# A nanobody against a Methanomicrobiales nucleotidyltransferase domain-containing protein

The target is a nucleotidyltransferase domain-containing protein from Methanomicrobiales.

Target sequence: MTDSALSRIIDVVVRTLDPDTIILFGSRARGDAREDSDFDICVLKDGITKRRPLARKLYRALYGVGAPVELIVETPGVFVKNKDNPHLIYRDIARYGKVVYEKPHTG

Starting nanobody, numbered sequentially rather than by an antibody scheme: QWQLVESGGGLVQAGGSLRLSCTASGFVSSLSTTGWYRQTAGNEREWVAFILDDGSTFYADSVKGRFTISRDNAKNTVYLQMNSLKPEDTAVYYCAALTKDSFRFSWGQGTPVTVSS

Structure prediction before any mutation:
């Protein structure tokens, strides 16, 4: 895995949205990615009312990061409610994803 | 319950080096993501570096090329080698770790680092 690209992705996402959690999933999380594979990134942020405009904002901010990125933008509440649903991607993210950032919390 | 214990902080002149250590003690399942955050006075805690269970490493732009994170899984210990230190690196450094059963970091108590000019 190329640590430089993922580091830039984390920095951009954190600066752009101040997310609660960033989860790497897909082939790079499973360890079967090729060098040219997309980075599959799930971004959790509380208080989202419209997911698609935030995803577009992130895609714009990721311009020039040097790697293809596929985004899922969601709230922690919806993620937690659906993480055991076998018909939704959230189960695969919860089971096989790797957390690569969490916003610091008090306590 | 398990806990994280940091060590290695202190006072150092600009251009110097320090090595931070963080050990998970107590009953702990397999560690997943581990890493370091830091907090300067009056600011929120910010990420510095992470290392995953497969050995992949990630660094904030401000520390790339100067800091190196590593992990000894047999000792449940994470290291941060800090070289070419700058006064801007002055902060309390916190170890953070997840188990594979958790989505919430556990945190150490922090180890202060002061870099004098």
């Amino acid at each position: 895995m190329t640590d430089s690209a993922l580091s830039r992705i984390i920095d951009v996402v954190v600066r752009t949205l101040d997310p609660d959690t960033i989860i790497l999933f897909g082939s790079r999380a499973r360890g079967d990615a090729r060098e040219d594979s997309d980075f599959d990134i799930c971004v959790l942020k509380d208080g989202i009312t419209k997911r698609r405009p935030l995803a577009r904002k992130l895609y714009r901010a990721l311009y020039g990061v040097g790697a293809p990125v596929e985004l899922i933008v969601e709230t922690p509440g919806v993620f937690v409610k659906n993480k055991d649903n076998p018909h939704l991607i959230y189960r695969d993210i919860a089971r096989y994803g790797k957390v690569v950032y969490e916003k610091p919390h008090t306590g | 319950q398990w806990q994280l214990v940091e060590s290695g902080g202190g006072l150092v002149q600009a251009g110097g080096s320090l090595r931070l250590s963080c050990t998970a003690s107590g009953f702990v399942s397999s560690l997943s993501t581990t890493g370091w955050y830091r907090q300067t006075a009056g600011n929120e805690r910010e990420w510095v570096a992470f290392i995953l269970d497969d050995g992949s490493t990630f660094y904030a732009d401000s520390v790339k090329g100067r800091f190196t994170i590593s992990r000894d899984n047999a000792k449940n210990t994470v290291y941060l080698q800090m070289n070419s230190l700058k006064p801007e690196d002055t902060a309390v450094y916190y170890c953070a770790a997840l188990t594979k059963d958790s989505f919430r970091f556990s945190w150490g108590q922090g180890t202060p680092v002061t870099v004098s000019s």

All structures and binding effects here are computed predictions, with no experimental measurements behind them.

## CDR2 and CDR3 along the target's strand and helix

The first design changes L to Q at position 98 in CDR3, where leucine rests against target V99. The mutation is predicted to be harmless but no real gain, so the starting sequence remains the baseline. Glutamine also reaches V99, which suggests that this contact does not need a fully hydrophobic side chain.

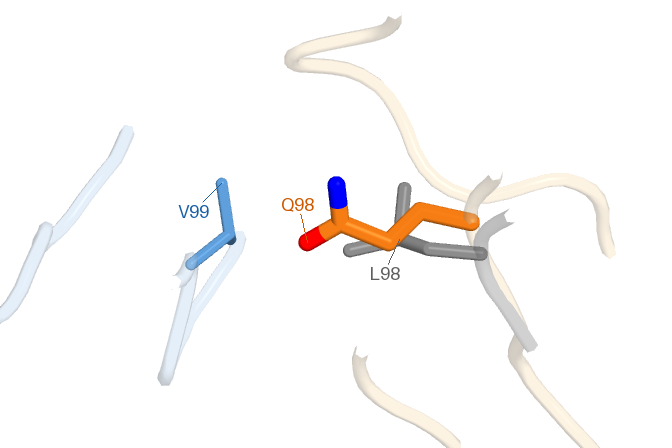
L to Q at position 98 beside target V99, with the old side chain in gray, the new one in orange and the target in blue. Each close-up shows one of several predicted models, with close polar atoms joined by dashes; the text goes by what most predictions agree on, which may be fewer bonds.

Next, L to F at position 52 is paired with F to A at position 105. Binder L52 lies against target K98 and V100, while binder F105 touches target E102 and hydrogen bonds to it through the backbone. The pair scores below the baseline. No reliable binding pose emerges; crowding at 52, loss of the ring at 105, or both could be responsible.

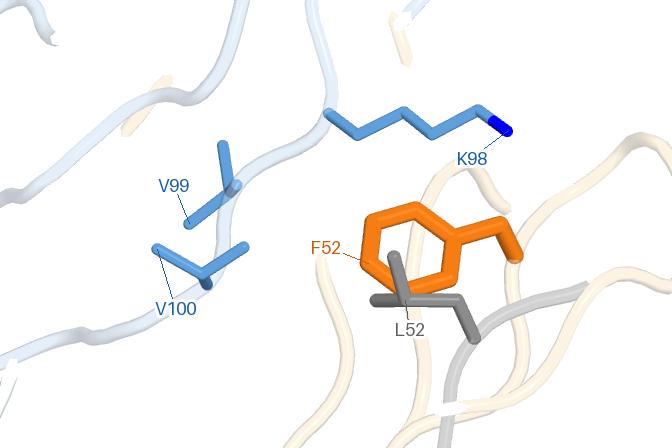
L to F at position 52, near target K98, V99 and V100.

Within CDR2, S to D at position 56 accompanies Y to L at position 59. The serine only grazes target M1, and the tyrosine's backbone hydrogen bonds to target S7. Together the mutations are predicted to impair binding. The modelled complex is uncertain, and the effect of the added charge cannot be separated from that of the lost ring.

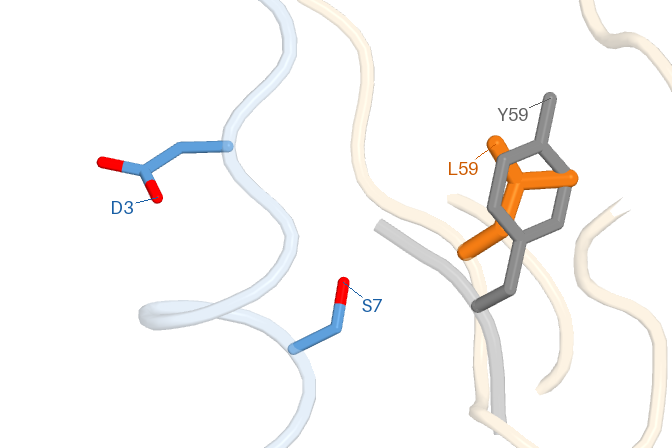
Y to L at position 59, with target D3 and S7.

Another design changes R to Y at position 104, replacing a CDR3 arginine in marginal contact with target E102. It ranks lower and cannot be placed with confidence. A positive charge near that glutamate may matter more than the light contact suggests.

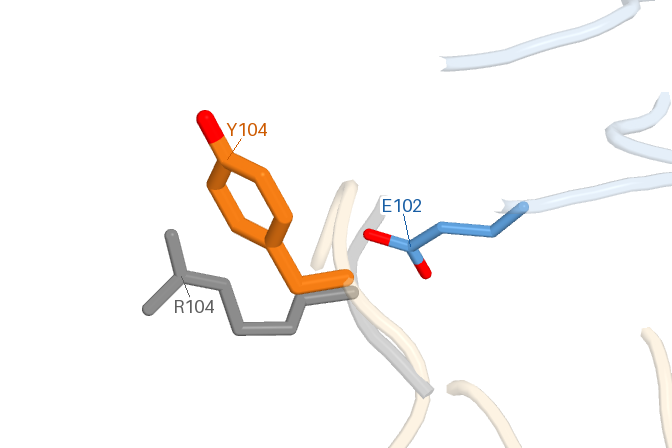
R to Y at position 104, next to target E102.

Changing F to G at position 103 removes a ring that sits on target A94 and V99. This is expected to reduce affinity, and it leaves the pose in doubt. Glycine probably gives up hydrophobic contact while making the loop more flexible.

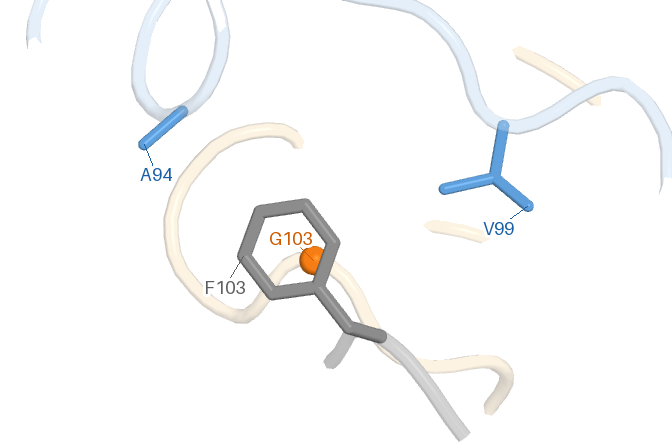
F to G at position 103, opposite target A94 and V99.

## Position 58 and the target's N-terminal helix

One design combines F to Y at position 58 with L to Q at position 98. The phenylalanine contacts target D3, L6, S7 and I10, and the leucine meets target V99. The combination scores above the baseline, and both mutations are carried forward. Binder Y58 lies against target L6 and S7, and binder Q98 adds a hydrogen bond to the backbone of target V99. Since the glutamine alone makes little difference, the gain probably involves the tyrosine, by itself or in concert with it.

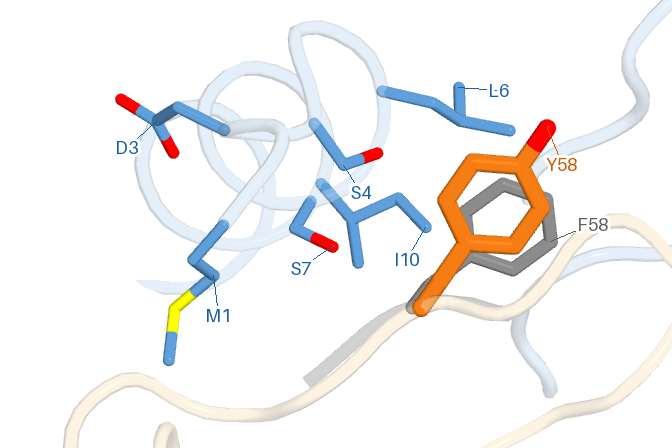
F to Y at position 58, among target M1, D3, S4, L6, S7 and I10.

On this baseline, Y to H at position 58 comes with Y to R at position 59. The former tyrosine touches target L6 and S7; the latter has a backbone hydrogen bond to S7 in the starting model. The pair is predicted to be harmful. With no dependable pose, the loss cannot be assigned to either mutation.

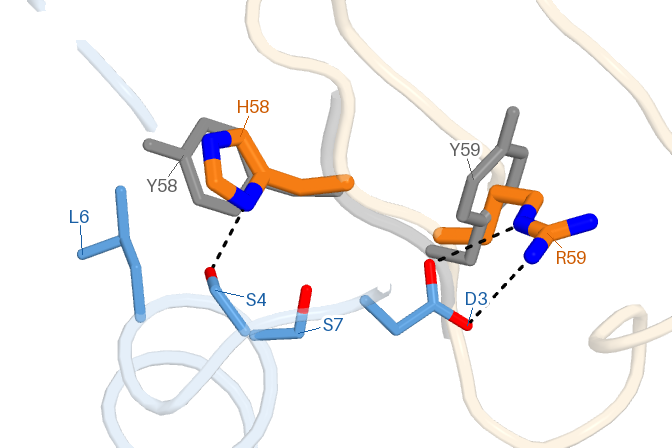
Y to H at position 58 and Y to R at position 59, near target D3, S4, L6 and S7.

The single mutation Y to V at position 58 puts a short, branched side chain where the ring meets target L6 and S7. The design ranks lower. Valine still touches both residues but presumably covers less of the helix.

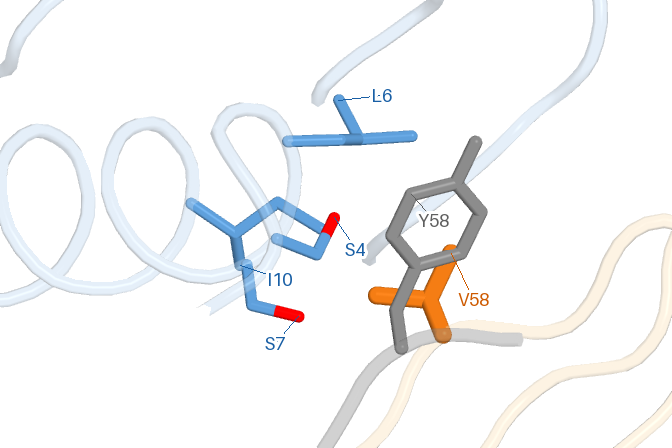
Y to V at position 58, facing target S4, L6, S7 and I10.

Then Y to F at position 58 is tried with Q to K at position 98, altering the ring on target L6 and S7 and the amide bonded to the backbone of target V99. This design scores below the baseline. Both new side chains keep the packing, but the hydrogen bond to V99 disappears. That loss, the missing hydroxyl or the added positive charge could each contribute.

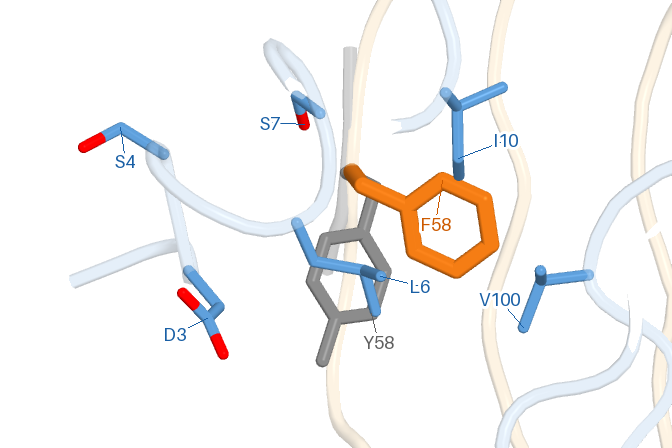
Y to F at position 58, with target D3, S4, L6, S7, I10 and V100.

With Y to D at position 58, a small acid replaces the ring against target L6 and S7. The mutation is predicted to impair binding severely, and no trustworthy pose is found. A carboxylate is probably costly to bury beside target L6 and may also be repelled by target D3.

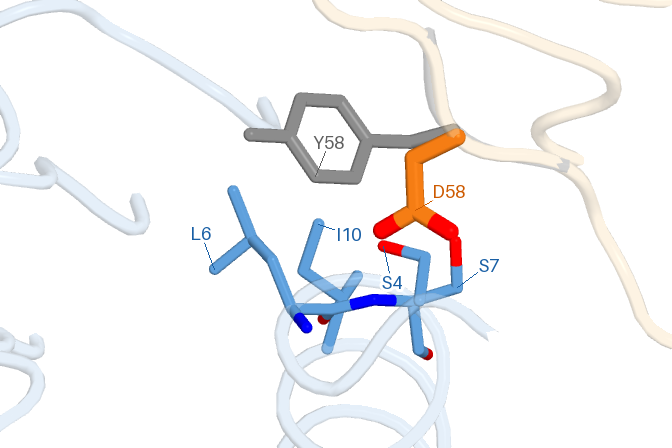
Y to D at position 58, laid onto the baseline pose beside target S4, L6, S7 and I10.

## The target's N-terminus and the CDR3 contact

The following design changes S to T at position 56, where serine has no consistent contact with the target in the baseline. It ranks far higher and becomes the baseline. Threonine rests on target D3, and its binder neighbor T57 now makes backbone-to-backbone hydrogen bonds with target M1 and D3, as well as a hydrogen bond to target T2. Branching at the beta carbon favors an extended backbone, so threonine may shape this part of CDR2 to pair with the target's N-terminus.

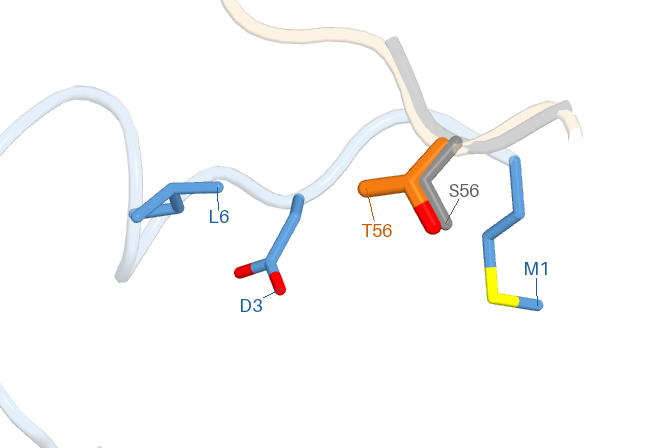
S to T at position 56, alongside target M1, D3 and L6.

Changing T to I at position 57 replaces the threonine bonded to target M1, T2 and D3. Affinity is expected to drop sharply. The backbone pairing with M1 and D3 survives, but the hydrogen bond to T2 does not, which points to the value of a polar side chain here.

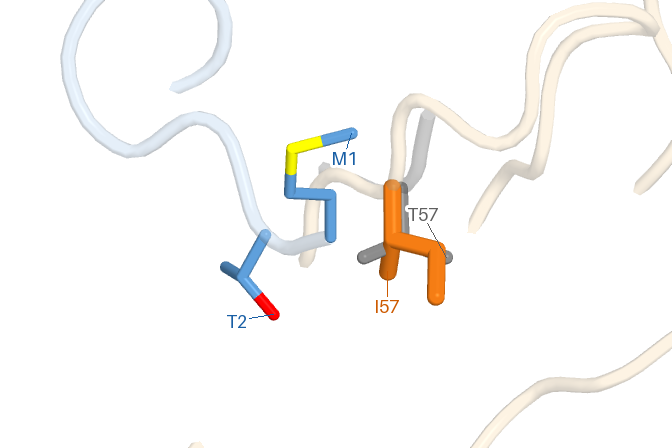
T to I at position 57, by target M1 and T2.

In CDR3, F to I at position 105 alters a residue that now lies across target V99, Y101 and E102, with a backbone hydrogen bond to E102. The design scores far below the baseline, and its placement is unreliable. Isoleucine is also hydrophobic, so the site may need the breadth and flatness of a ring.

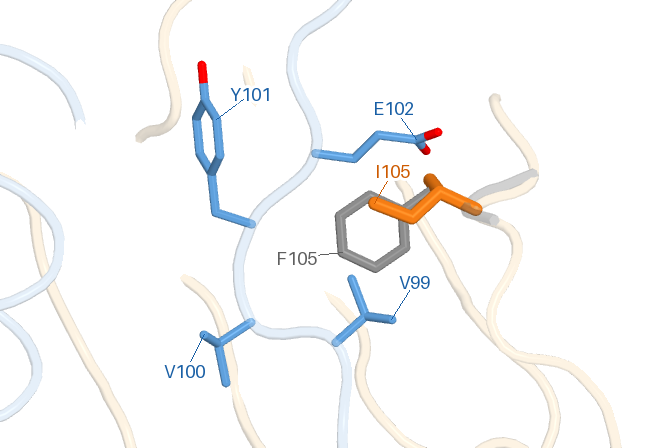
F to I at position 105, overlaid on the baseline pose with target V99, V100, Y101 and E102.

The mutation G to I at position 55 adds a side chain to a CDR2 residue whose backbone hydrogen bonds to that of target M1. It is predicted to be very harmful. Isoleucine makes no lasting contact, and the salt bridge from binder D54 to target K98 is lost. So are the hydrogen bonds from binder T57 to target T2 and from binder Y58 to the backbone of target V100. Such widespread losses suggest that the loop depends on a bend that glycine adopts easily.

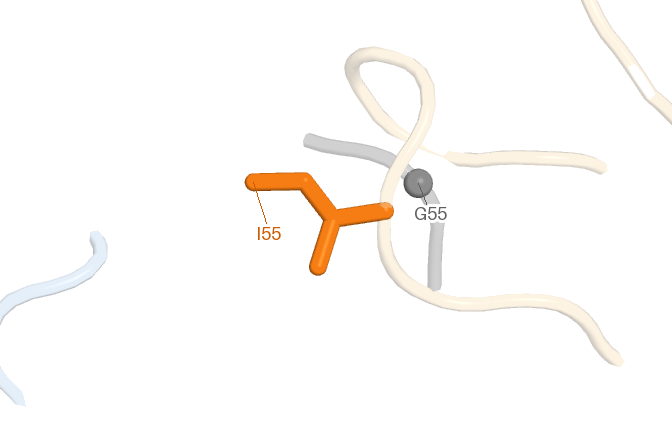
G to I at position 55, with no target residue close enough to draw.

A further design joins T to L at position 57 with Y to M at position 58. The threonine bonds to target M1, T2 and D3, while the tyrosine now contacts target L6, S7, I10 and V100 and hydrogen bonds to the V100 backbone. The pair ranks far lower. No convincing pose is available, but both replacements remove a hydroxyl, and the result agrees with the earlier losses from aliphatic residues at each position.

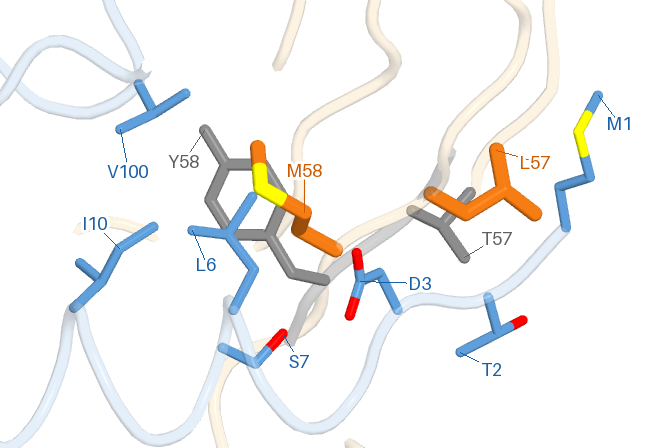
T to L at position 57 and Y to M at position 58, near target M1, T2, D3, L6, S7, I10 and V100.

With T to H at position 57, an imidazole replaces the threonine side chain beside target M1, T2 and D3. The mutation is predicted to be harmless without being helpful, and the baseline keeps threonine. Histidine preserves the backbone pairing, hydrogen bonds to T2 and leans on M1 and T2. Set against isoleucine, this suggests that hydrogen bonding matters more here than side-chain shape.

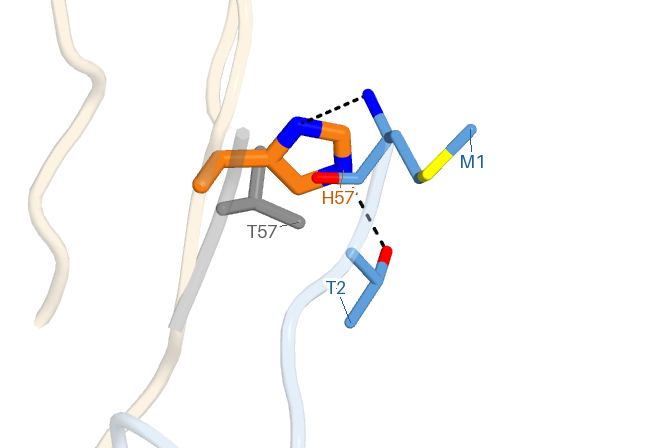
T to H at position 57, beside target M1 and T2.

## CDR1 at target K98 and V99

In CDR1, S to I at position 32 enlarges a residue that only brushes target K98. The mutation is predicted to improve binding and joins the baseline. Isoleucine settles against K98, probably using the hydrocarbon stretch of the lysine while leaving its charged tip to binder D53 and D54.

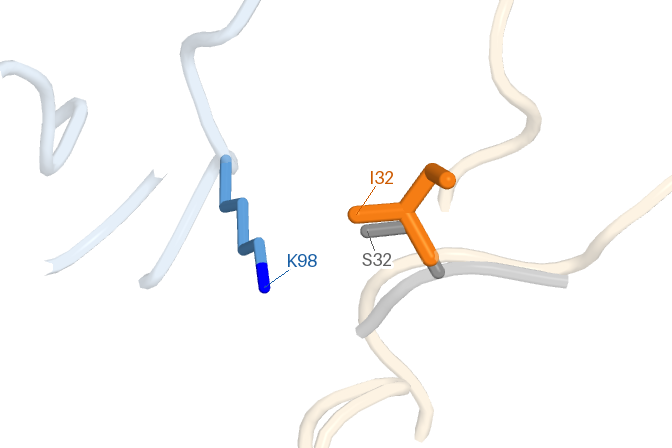
S to I at position 32, against target K98.

Next door, T to V at position 33 swaps a hydroxyl for a methyl in a residue that touches target V99 and hydrogen bonds to its backbone. The design scores far below the baseline. Valine contacts target K98 instead, while binder D54 loses its salt bridge to that lysine and binder F103 loses contact with target F79. Because threonine and valine are so close in shape, the missing hydrogen bond is the likely cause.

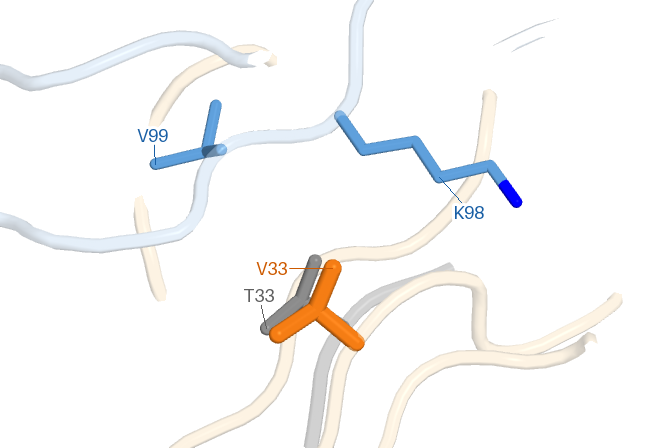
T to V at position 33, with target K98 and V99.

## The whole interface

The best design carries S to I at position 32, S to T at position 56, F to Y at position 58 and L to Q at position 98. It ranks far higher than the starting nanobody, and its interface is predicted with confidence.

Final sequence: QWQLVESGGGLVQAGGSLRLSCTASGFVSSLITTGWYRQTAGNEREWVAFILDDGTTYYADSVKGRFTISRDNAKNTVYLQMNSLKPEDTAVYYCAAQTKDSFRFSWGQGTPVTVSS

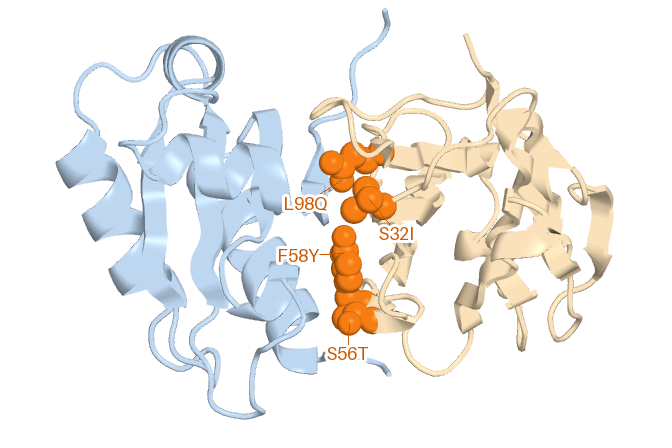
The final complex, with the target in pale blue, the binder in pale orange and the side chains that differ from the start as orange spheres.

The predictions favor a binder that hydrogen bonds to the target's backbone at its N-terminus and along its K98 to E102 strand. For the N-terminus, that means glycine at binder position 55, threonine at 56 and a hydrogen-bonding side chain, threonine or histidine, at 57. Tyrosine is preferred at 58, where it spans the target's helix and the backbone of target V100.

Along the strand, the models favor binder T33 for its bond to the backbone of target V99. Binder Q98 reaches the same backbone, though it brings no predicted gain alone. Target K98 is best met by isoleucine at binder position 32, alongside the aspartates at 53 and 54. In CDR3, the preference is for aromatic rings at 103 and 105 and for arginine at 104, which forms a salt bridge with target E102 in the final model. Framework residues Y37, R45, W47 and W107 complete the interface, but like the aspartates they are untested by mutation.

The predictions argue against bulk at binder position 55, purely hydrophobic replacements at 33 or 57, small or acidic residues at 58, and removal of the rings at 103 and 105.